Interviewer: What surface of the target does this antibody Fv cover?

Designer: A patch of loops, strands and helices on small ribosomal subunit protein uS8 from Rhodopseudomonas palustris, where hydrophobic and charged side chains mingle. All structures and outcomes here are computed predictions, not assay measurements.

Interviewer: The target sequence is: MSTHDPISDLITRIRNAQMRSKSKVSTPGSRMRASVLEVLKSEGYIRGYASVEHPSGRSELEIELKYFDGEPVIREIERVSRPGRRVYASVKNLPRVNNGLGISVLSTPKGIMADHDARDANVGGEVLFTVF

The starting Fv is: VH: QITLKESGPTLVKPTQTLTLTCTFSGFSVSDKRMIISWIRQPPGKALEWLALITHSGDTANNPSLKSRLTVTKDTSKNQVVLTMTNMDPVDTATYYCARIEPNLVFEYWGQGTLVTVSS VL: DIQMTQSPSSLSTSVGDRVTITCRASQGIRRLLAWYQQKPGKAPKLLIYEASKLRSGVASRFSGSGSGTDFTFTISSLQPEDVATYFCQQQHGGTFTFGQGTKLEIK

A model of the two together, with the target as the first chain:
Amino acid sequence: MSTHDPISDLITRIRNAQMRSKSKVSTPGSRMRASVLEVLKSEGYIRGYASVEHPSGRSELEIELKYFDGEPVIREIERVSRPGRRVYASVKNLPRVNNGLGISVLSTPKGIMADHDARDANVGGEVLFTVF
Amino acid sequence: QITLKESGPTLVKPTQTLTLTCTFSGFSVSDKRMIISWIRQPPGKALEWLALITHSGDTANNPSLKSRLTVTKDTSKNQVVLTMTNMDPVDTATYYCARIEPNLVFEYWGQGTLVTVSS
Amino acid sequence: DIQMTQSPSSLSTSVGDRVTITCRASQGIRRLLAWYQQKPGKAPKLLIYEASKLRSGVASRFSGSGSGTDFTFTISSLQPEDVATYFCQQQHGGTFTFGQGTKLEIK
Repeated sequence: MSTHDPISDLITRIRNAQMRSKSKVSTPGSRMRASVLEVLKSEGYIRGYASVEHPSGRSELEIELKYFDGEPVIREIERVSRPGRRVYASVKNLPRVNNGLGISVLSTPKGIMADHDARDANVGGEVLFTVF
Repeated sequence: QITLKESGPTLVKPTQTLTLTCTFSGFSVSDKRMIISWIRQPPGKALEWLALITHSGDTANNPSLKSRLTVTKDTSKNQVVLTMTNMDPVDTATYYCARIEPNLVFEYWGQGTLVTVSS
Repeated sequence: DIQMTQSPSSLSTSVGDRVTITCRASQGIRRLLAWYQQKPGKAPKLLIYEASKLRSGVASRFSGSGSGTDFTFTISSLQPEDVATYFCQQQHGGTFTFGQGTKLEIK
């Protein structure tokens, strides 16, 4: 069954793996998923990710989850914009997640980035998800 | 080794503006997920959170103190600065800077500086 | 805004006694509560986080329990060096709020 919302699928895989205290979790490979993971890595929410190609030719991204004293660094991760109901924000209307303690991840004309980077670049976009 | 230290005046007159500086080592004000917070403690009383600033420059203030508080950072000096306007004797307290960890605890504290507000 | 109410405000007891301090949150915070020790003239020191997790290097006589709104901090056998003020702090987010503190003394 194809995934109509690959970002929701990615978020769910991360959340479930963290609930089970796993060190790694896999997701299907894609450019969008890799761009999202790059933001999570650069913002310190995951340790990293790597591309894995199986003998079948199937591509995956293996995510190294991050913990602080045995607890997930990602406290909450929530989908905002969905295929059936897109959510956009201008730079002026881009809300802070938990007083800046978390981030929103946006798809902008200049790429997928965190809310603070979008403000610096003076661009708005689609609000993909929040993380805290 | 992570350390923080508060510096600034120890005596301030009512209505004056207090400026305190937090200097630190073992990490940078630009480090991802860096959060520096100011907390105060009046003599014999509870800790009160004042304000925070993040690596990206986002700030938040305790709403009970209205707009009296400003927090800024200076990347070149690796410092964070608290400014508090219109000081009053009730603001007499030990002022701390501290680093907030990802699980929202205060692991690393400065030694604190006592600021007395009197005529 | 999550208010933290701590009791008792002070406690005087003997070396070797069991000490119990409670903290109540004005709304549910799951297990997101920390406990700190503060000795006179010093900054607070983190002892326990997430209600029951002992910070590395903290003596095992310290423990915590609870979830939701009601939390308990325990010293199983009081030692002379445990004379201090103890605070709870919610880790839930939004703003940061602390309990009023419990001053612990040895009689």

How do we tell residues apart?

Designer: Binder residues carry VH or VL, and the others belong to the target. Numbering is sequential along each chain. Each design builds on the current lead, initially the starting Fv, and is compared with it.

Interviewer: What happens with VH p.Lys32Leu and VH p.Leu104Trp?

Designer: The design is predicted to bind far more weakly, so neither is kept. Beforehand, VH Lys32 rests against Ser42, and VH Leu104 against Arg75, Leu101 and Phe132. Tryptophan might be too bulky there, but the new complex cannot be placed reliably, leaving the cause open.

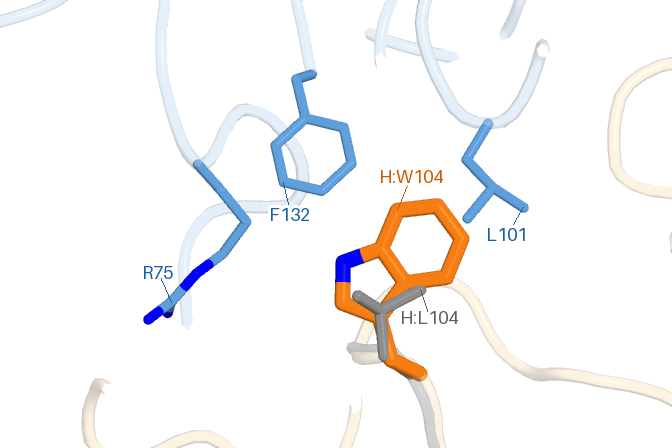
VH p.Leu104Trp beside Arg75, Leu101 and Phe132, with the old side chain gray, the new one orange and target residues blue. Only one of the repeated predictions is pictured each time, with dashes for its possible hydrogen bonds; the description keeps to bonds found in a majority of the models.

Interviewer: And VH p.Ala60Gly with VL p.Arg30Tyr and VL p.Arg55Tyr?

Designer: These are computed to be unfavorable and are dropped. VH Ala60 originally touches Asn99, VL Arg30 sits near the like-charged Arg75, and VL Arg55 forms a salt bridge with Asp69. Tyrosine cannot keep that bridge, though the modelled arrangement is too uncertain to assign blame.

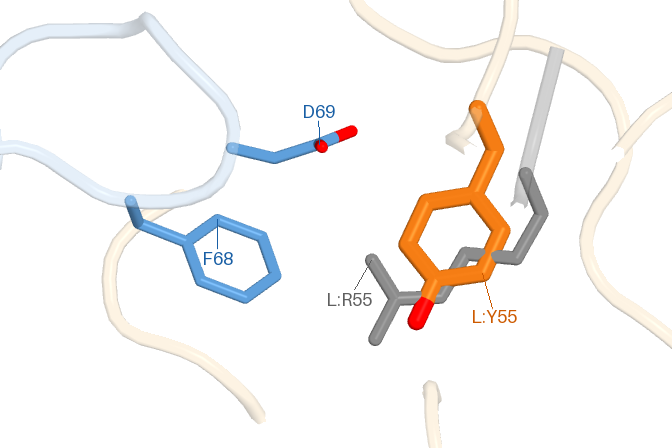
VL p.Arg55Tyr with target Phe68 and Asp69.

Interviewer: What about VH p.Ser56Arg, VL p.Tyr49Leu and VL p.Gly93Asn?

Designer: The predicted effect is neutral, and the current lead stays. VH Arg56 adds a hydrogen bond to serine's contact with His116, and VL Asn93 gains a backbone hydrogen bond to Asn99. VL Leu49, however, gives up tyrosine's hydrogen bond and packing with Asp69. Gains and losses may cancel.

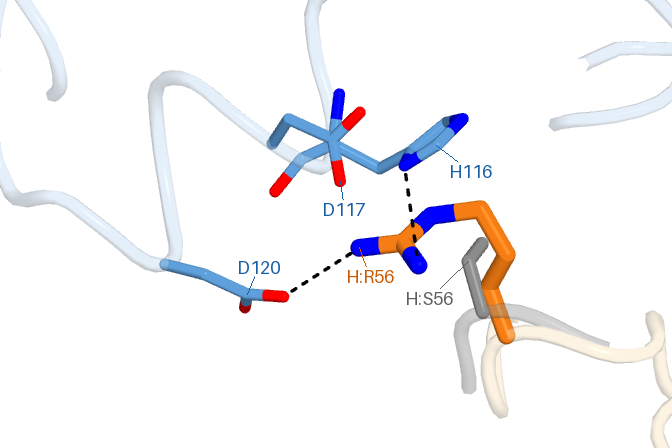
VH p.Ser56Arg with target His116, Asp117 and Asp120.

Interviewer: How do VH p.Asn103Leu and VL p.Leu32Tyr fare?

Designer: The pair is superior by the score and becomes the current lead. In CDR-H3, VH Asn103 meets only Phe68, whereas leucine also reaches Glu71 and Arg75, with a backbone hydrogen bond to the latter. In CDR-L1, VL Leu32 grazes Arg75, whereas tyrosine lies against Arg75 and Phe132 and hydrogen-bonds to Glu76. Better enclosure of Arg75, which also gains a salt bridge from VL Glu50, probably helps.

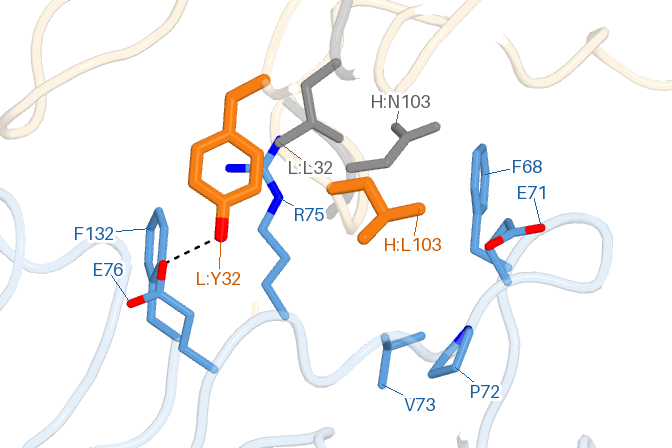
VH p.Asn103Leu and VL p.Leu32Tyr with target Phe68, Glu71, Arg75, Glu76 and Phe132.

Interviewer: What does VH p.Leu104Phe do alone?

Designer: This design is predicted to bind more tightly and is carried forward. Phenylalanine keeps leucine's partners, Arg75, Leu101 and Phe132, while VL Gln91 gains contact with Phe132. A flat aromatic ring plausibly fills this largely hydrophobic site more fully.

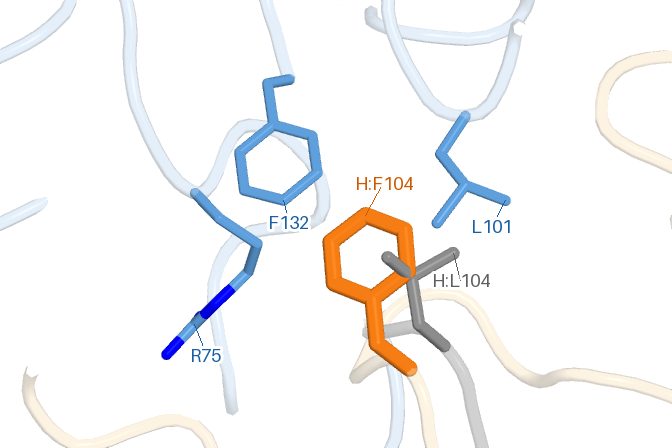
VH p.Leu104Phe with target Arg75, Leu101 and Phe132.

Interviewer: And VH p.Asp31Ala, VH p.His55Tyr and VH p.Pro102Glu?

Designer: The predicted effect is positive, so all three join the current lead. In CDR-H2, VH Tyr55 hydrogen-bonds to Glu43 and His116, which the shorter histidine hardly reaches. VH Glu102 retains proline's contacts with Phe68 and Val73 and adds a salt bridge to Lys66. VH position 31 has no stable contact either way. Their separate contributions are unresolved.

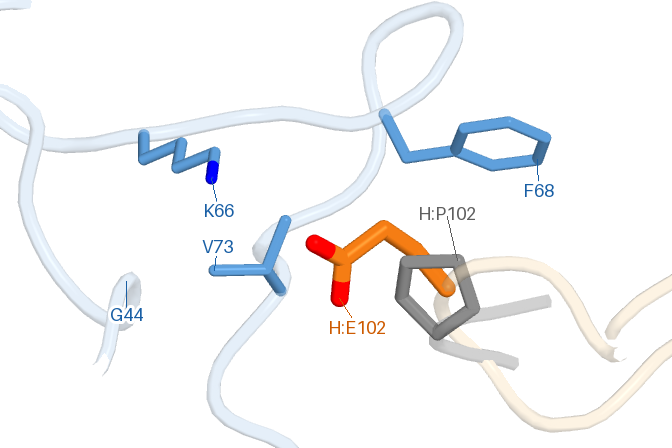
VH p.Pro102Glu with target Lys66, Phe68 and Val73.

Interviewer: What comes of VH p.Ile35Val with VL p.Gly93Lys?

Designer: Predicted binding is about the same, so the pair is not adopted. VH Val35 settles against Leu101, and VL Lys93 makes a backbone hydrogen bond to Asn98, both previously marginal contacts. Perhaps offsetting this, VH Arg33 loses its hydrogen bond to Tyr45 and CDR-H3 loses some packing.

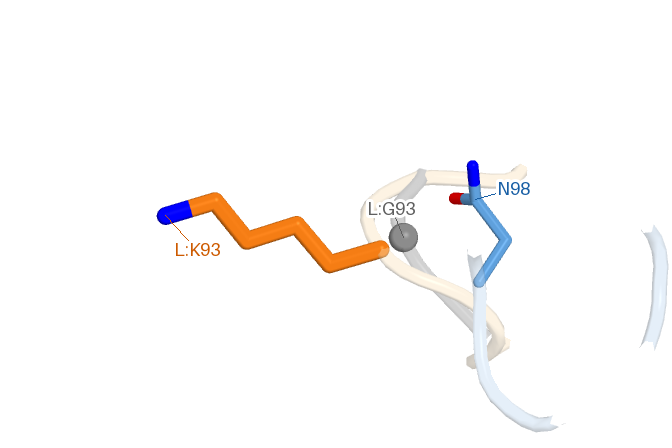
VL p.Gly93Lys with target Asn98.

Interviewer: Suppose VL p.Gly93Lys comes with VL p.Arg30Lys and VL p.Lys53Ser?

Designer: That combination is computed to be favorable and becomes the current lead. VL Lys30 preserves the salt bridge that arginine by now makes with Glu76. VL Ser53 hydrogen-bonds to Glu71 in place of lysine's salt bridge, and VL Arg31 picks up that charge pairing. VL Lys93 merely brushes Asn98. These exchanges do not clearly explain the gain.

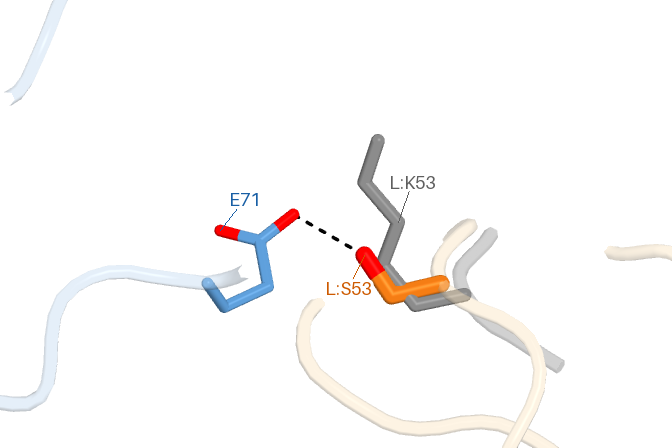
VL p.Lys53Ser with target Glu71.

Interviewer: What about VH p.Glu102Pro, VH p.Leu103Asn and VL p.Tyr32Leu?

Designer: The design is far inferior by the score and is discarded. Restoring these starting residues removes the Lys66 bridge, leaves both VH positions touching only Phe68, and costs VL position 32 its hold on Arg75 and Glu76. This suggests that those contacts matter collectively.

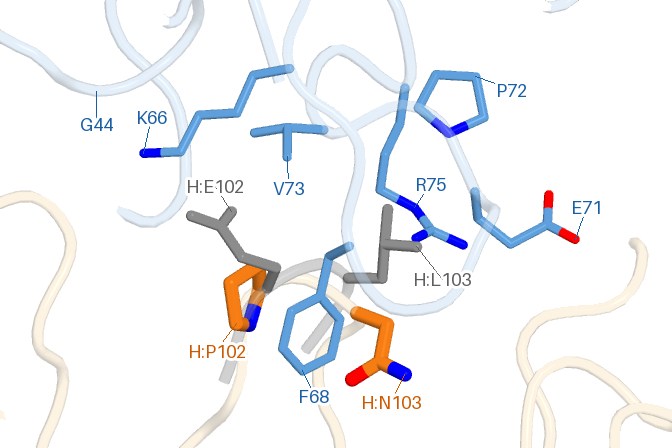
VH p.Leu103Asn and VH p.Glu102Pro with target Lys66, Phe68, Glu71, Val73 and Arg75.

Interviewer: How do VH p.Ser56Tyr, VL p.Tyr49Glu and VL p.Glu50Ser turn out?

Designer: Their predicted effect is strongly negative, and none is kept. The framework residue VL Tyr49 lies across Phe68, Asp69 and Glu71; glutamate instead puts a negative charge near Asp69, probably repelling it. VL Ser50 touches Glu71 but forfeits the Arg75 salt bridge. VH Tyr56 stays against His116 and gains a hydrogen bond to Glu43, while VH Tyr55 loses its own bond to that glutamate.

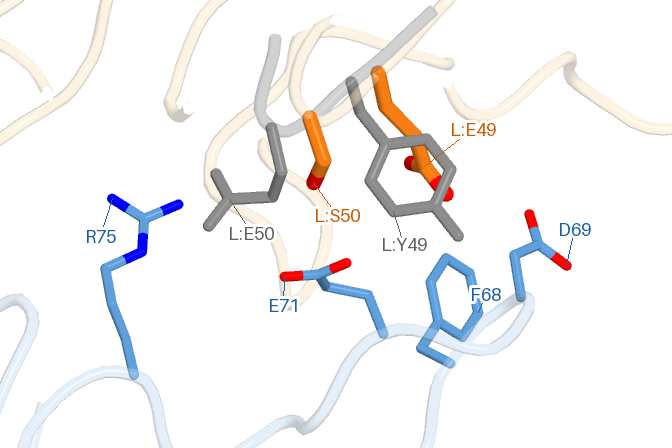
VL p.Tyr49Glu and VL p.Glu50Ser with target Phe68, Asp69, Glu71 and Arg75.

Interviewer: And VH p.Ser56Thr by itself?

Designer: It is essentially level by the score, so serine stays. Both small hydroxyl side chains lean on His116, and the extra methyl group finds no new partner.

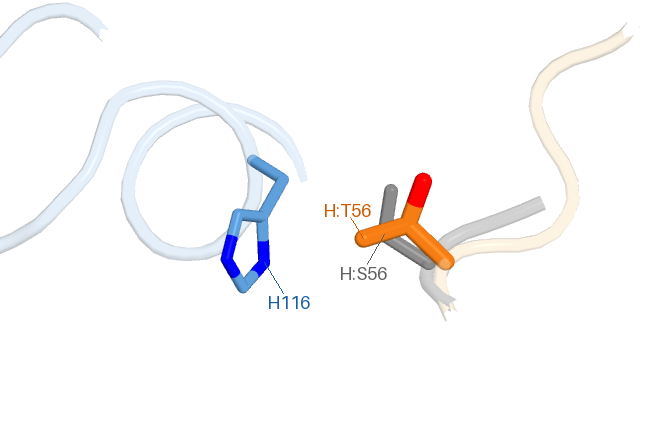
VH p.Ser56Thr with target His116.

Interviewer: What follows from VH p.Lys32Asn, VL p.Tyr32Asp and VL p.Gly94Leu?

Designer: The Fv is predicted to bind much more weakly, so the current lead stands. VH Asn32 trades lysine's salt bridge with Glu43 for a hydrogen bond to the Ser42 backbone. VL Asp32 scarcely reaches Arg75 and loses Glu76, suggesting that an opposite charge cannot substitute for tyrosine's reach. VL Leu94 touches Asn99 and Leu101 but lacks glycine's backbone hydrogen bonds to Asn98 and Asn99. Any of these could contribute.

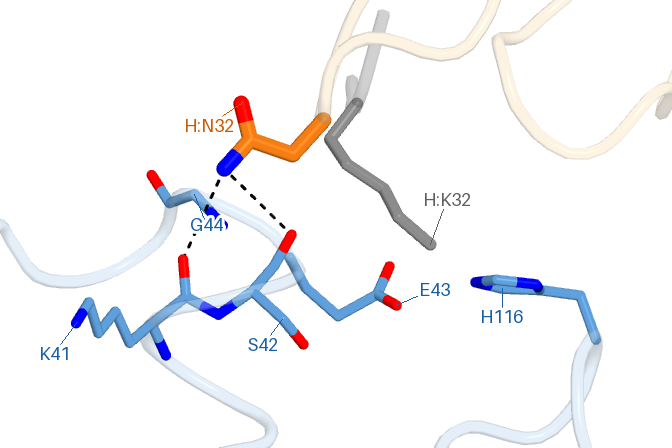
VH p.Lys32Asn with target Ser42, Glu43 and Gly44.

Interviewer: What about VH p.Phe104Leu, VL p.Lys30Tyr and VL p.Lys93Ser?

Designer: Together they are computed to be highly unfavorable and are set aside. VH Leu104 keeps the same neighbors but undoes a replacement that helps on its own. VL Tyr30 loses the Glu76 salt bridge with no steady contact in return, which may add to the penalty. VL position 93 only skims Asn98 either way.

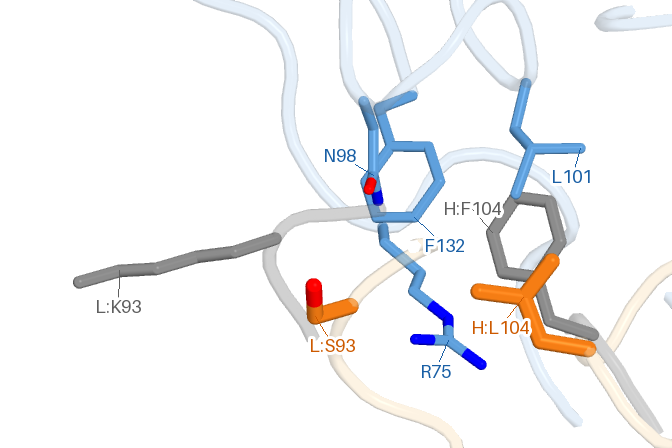
VH p.Phe104Leu and VL p.Lys93Ser with target Arg75, Asn98, Leu101 and Phe132.

Interviewer: What does VH p.Glu102Met do?

Designer: Computed binding hardly changes, and glutamate stays. Methionine gives up Lys66 and Phe68, keeps Val73 and adds Tyr45. The salt bridge therefore seems replaceable, perhaps because hydrophobic contact compensates.

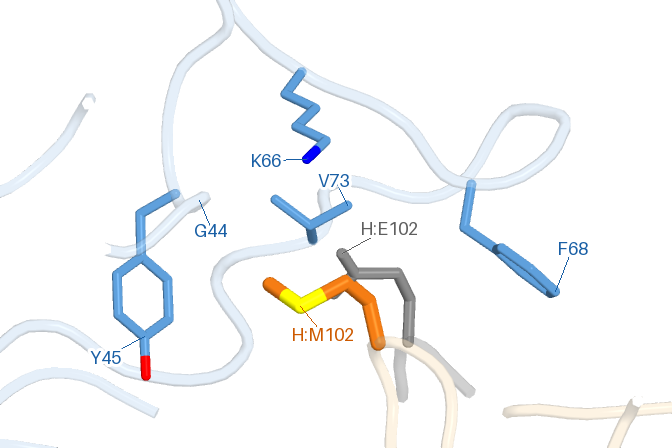
VH p.Glu102Met with target Tyr45, Lys66, Phe68 and Val73.

Interviewer: And VH p.Tyr55Asn with VL p.Tyr32Phe?

Designer: This design is inferior by the score and is not retained. The shorter VH Asn55 loses the hydrogen bonds to Glu43 and His116. VL Phe32 keeps Arg75 and touches Phe132, but has no hydroxyl to offer Glu76. Lost hydrogen bonding is a likely cause, though the two effects cannot be separated.

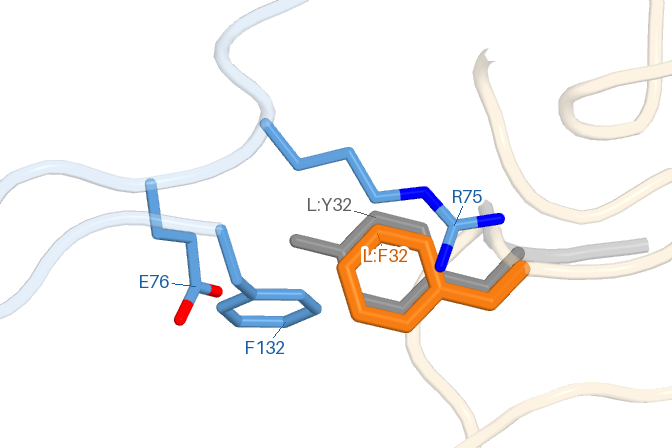
VL p.Tyr32Phe with target Arg75, Glu76 and Phe132.

Interviewer: Which design is best overall?

Designer: The current lead, which is predicted to bind far more tightly than the start, with a confidently modelled interface. Its VH carries p.Asp31Ala, p.His55Tyr, p.Pro102Glu, p.Asn103Leu and p.Leu104Phe. Its VL carries p.Arg30Lys, p.Leu32Tyr, p.Lys53Ser and p.Gly93Lys.

Its sequences are: VH: QITLKESGPTLVKPTQTLTLTCTFSGFSVSAKRMIISWIRQPPGKALEWLALITYSGDTANNPSLKSRLTVTKDTSKNQVVLTMTNMDPVDTATYYCARIEELFVFEYWGQGTLVTVSS VL: DIQMTQSPSSLSTSVGDRVTITCRASQGIKRYLAWYQQKPGKAPKLLIYEASSLRSGVASRFSGSGSGTDFTFTISSLQPEDVATYFCQQQHKGTFTFGQGTKLEIK

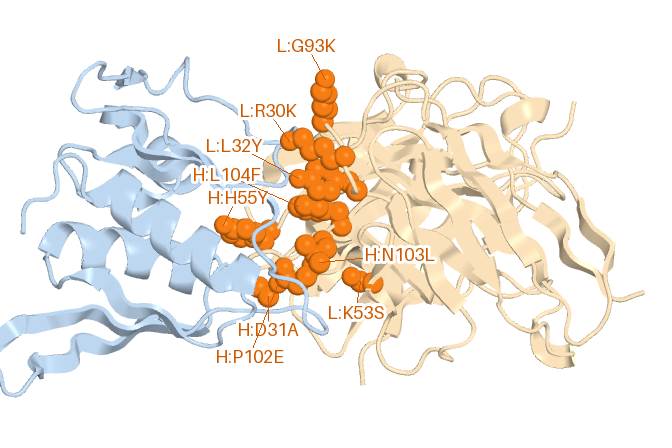
The whole final complex, with the target pale blue, the binder pale orange and side chains that differ from the start as orange spheres.

Interviewer: So what does this target want from a binder?

Designer: The predictions favor a hydrophobic center, with leucine at VH 103 spanning Phe68 to Arg75, and phenylalanine at VH 104 against Arg75, Leu101 and Phe132. Only the phenylalanine's benefit is shown in isolation. Around that center they favor tyrosines that both pack and hydrogen-bond: VL 32 at Arg75 and Glu76, VL 49 along the Phe68 loop, and VH 55 at Glu43 and His116.

They also favor complementary charges, with basic side chains at VH 32, VL 30 and VL 55 facing Glu43, Glu76 and Asp69, and glutamate at VL 50 facing Arg75. VH 102 accepts glutamate or methionine, and VH 56 serine or threonine. On the evidence of combined replacements, the predictions discourage acidic residues at VL 32 or VL 49, tryptophan at VH 104, leucine at VL 94, and swapping the contact tyrosines at VL 32 and VH 55 for shorter side chains.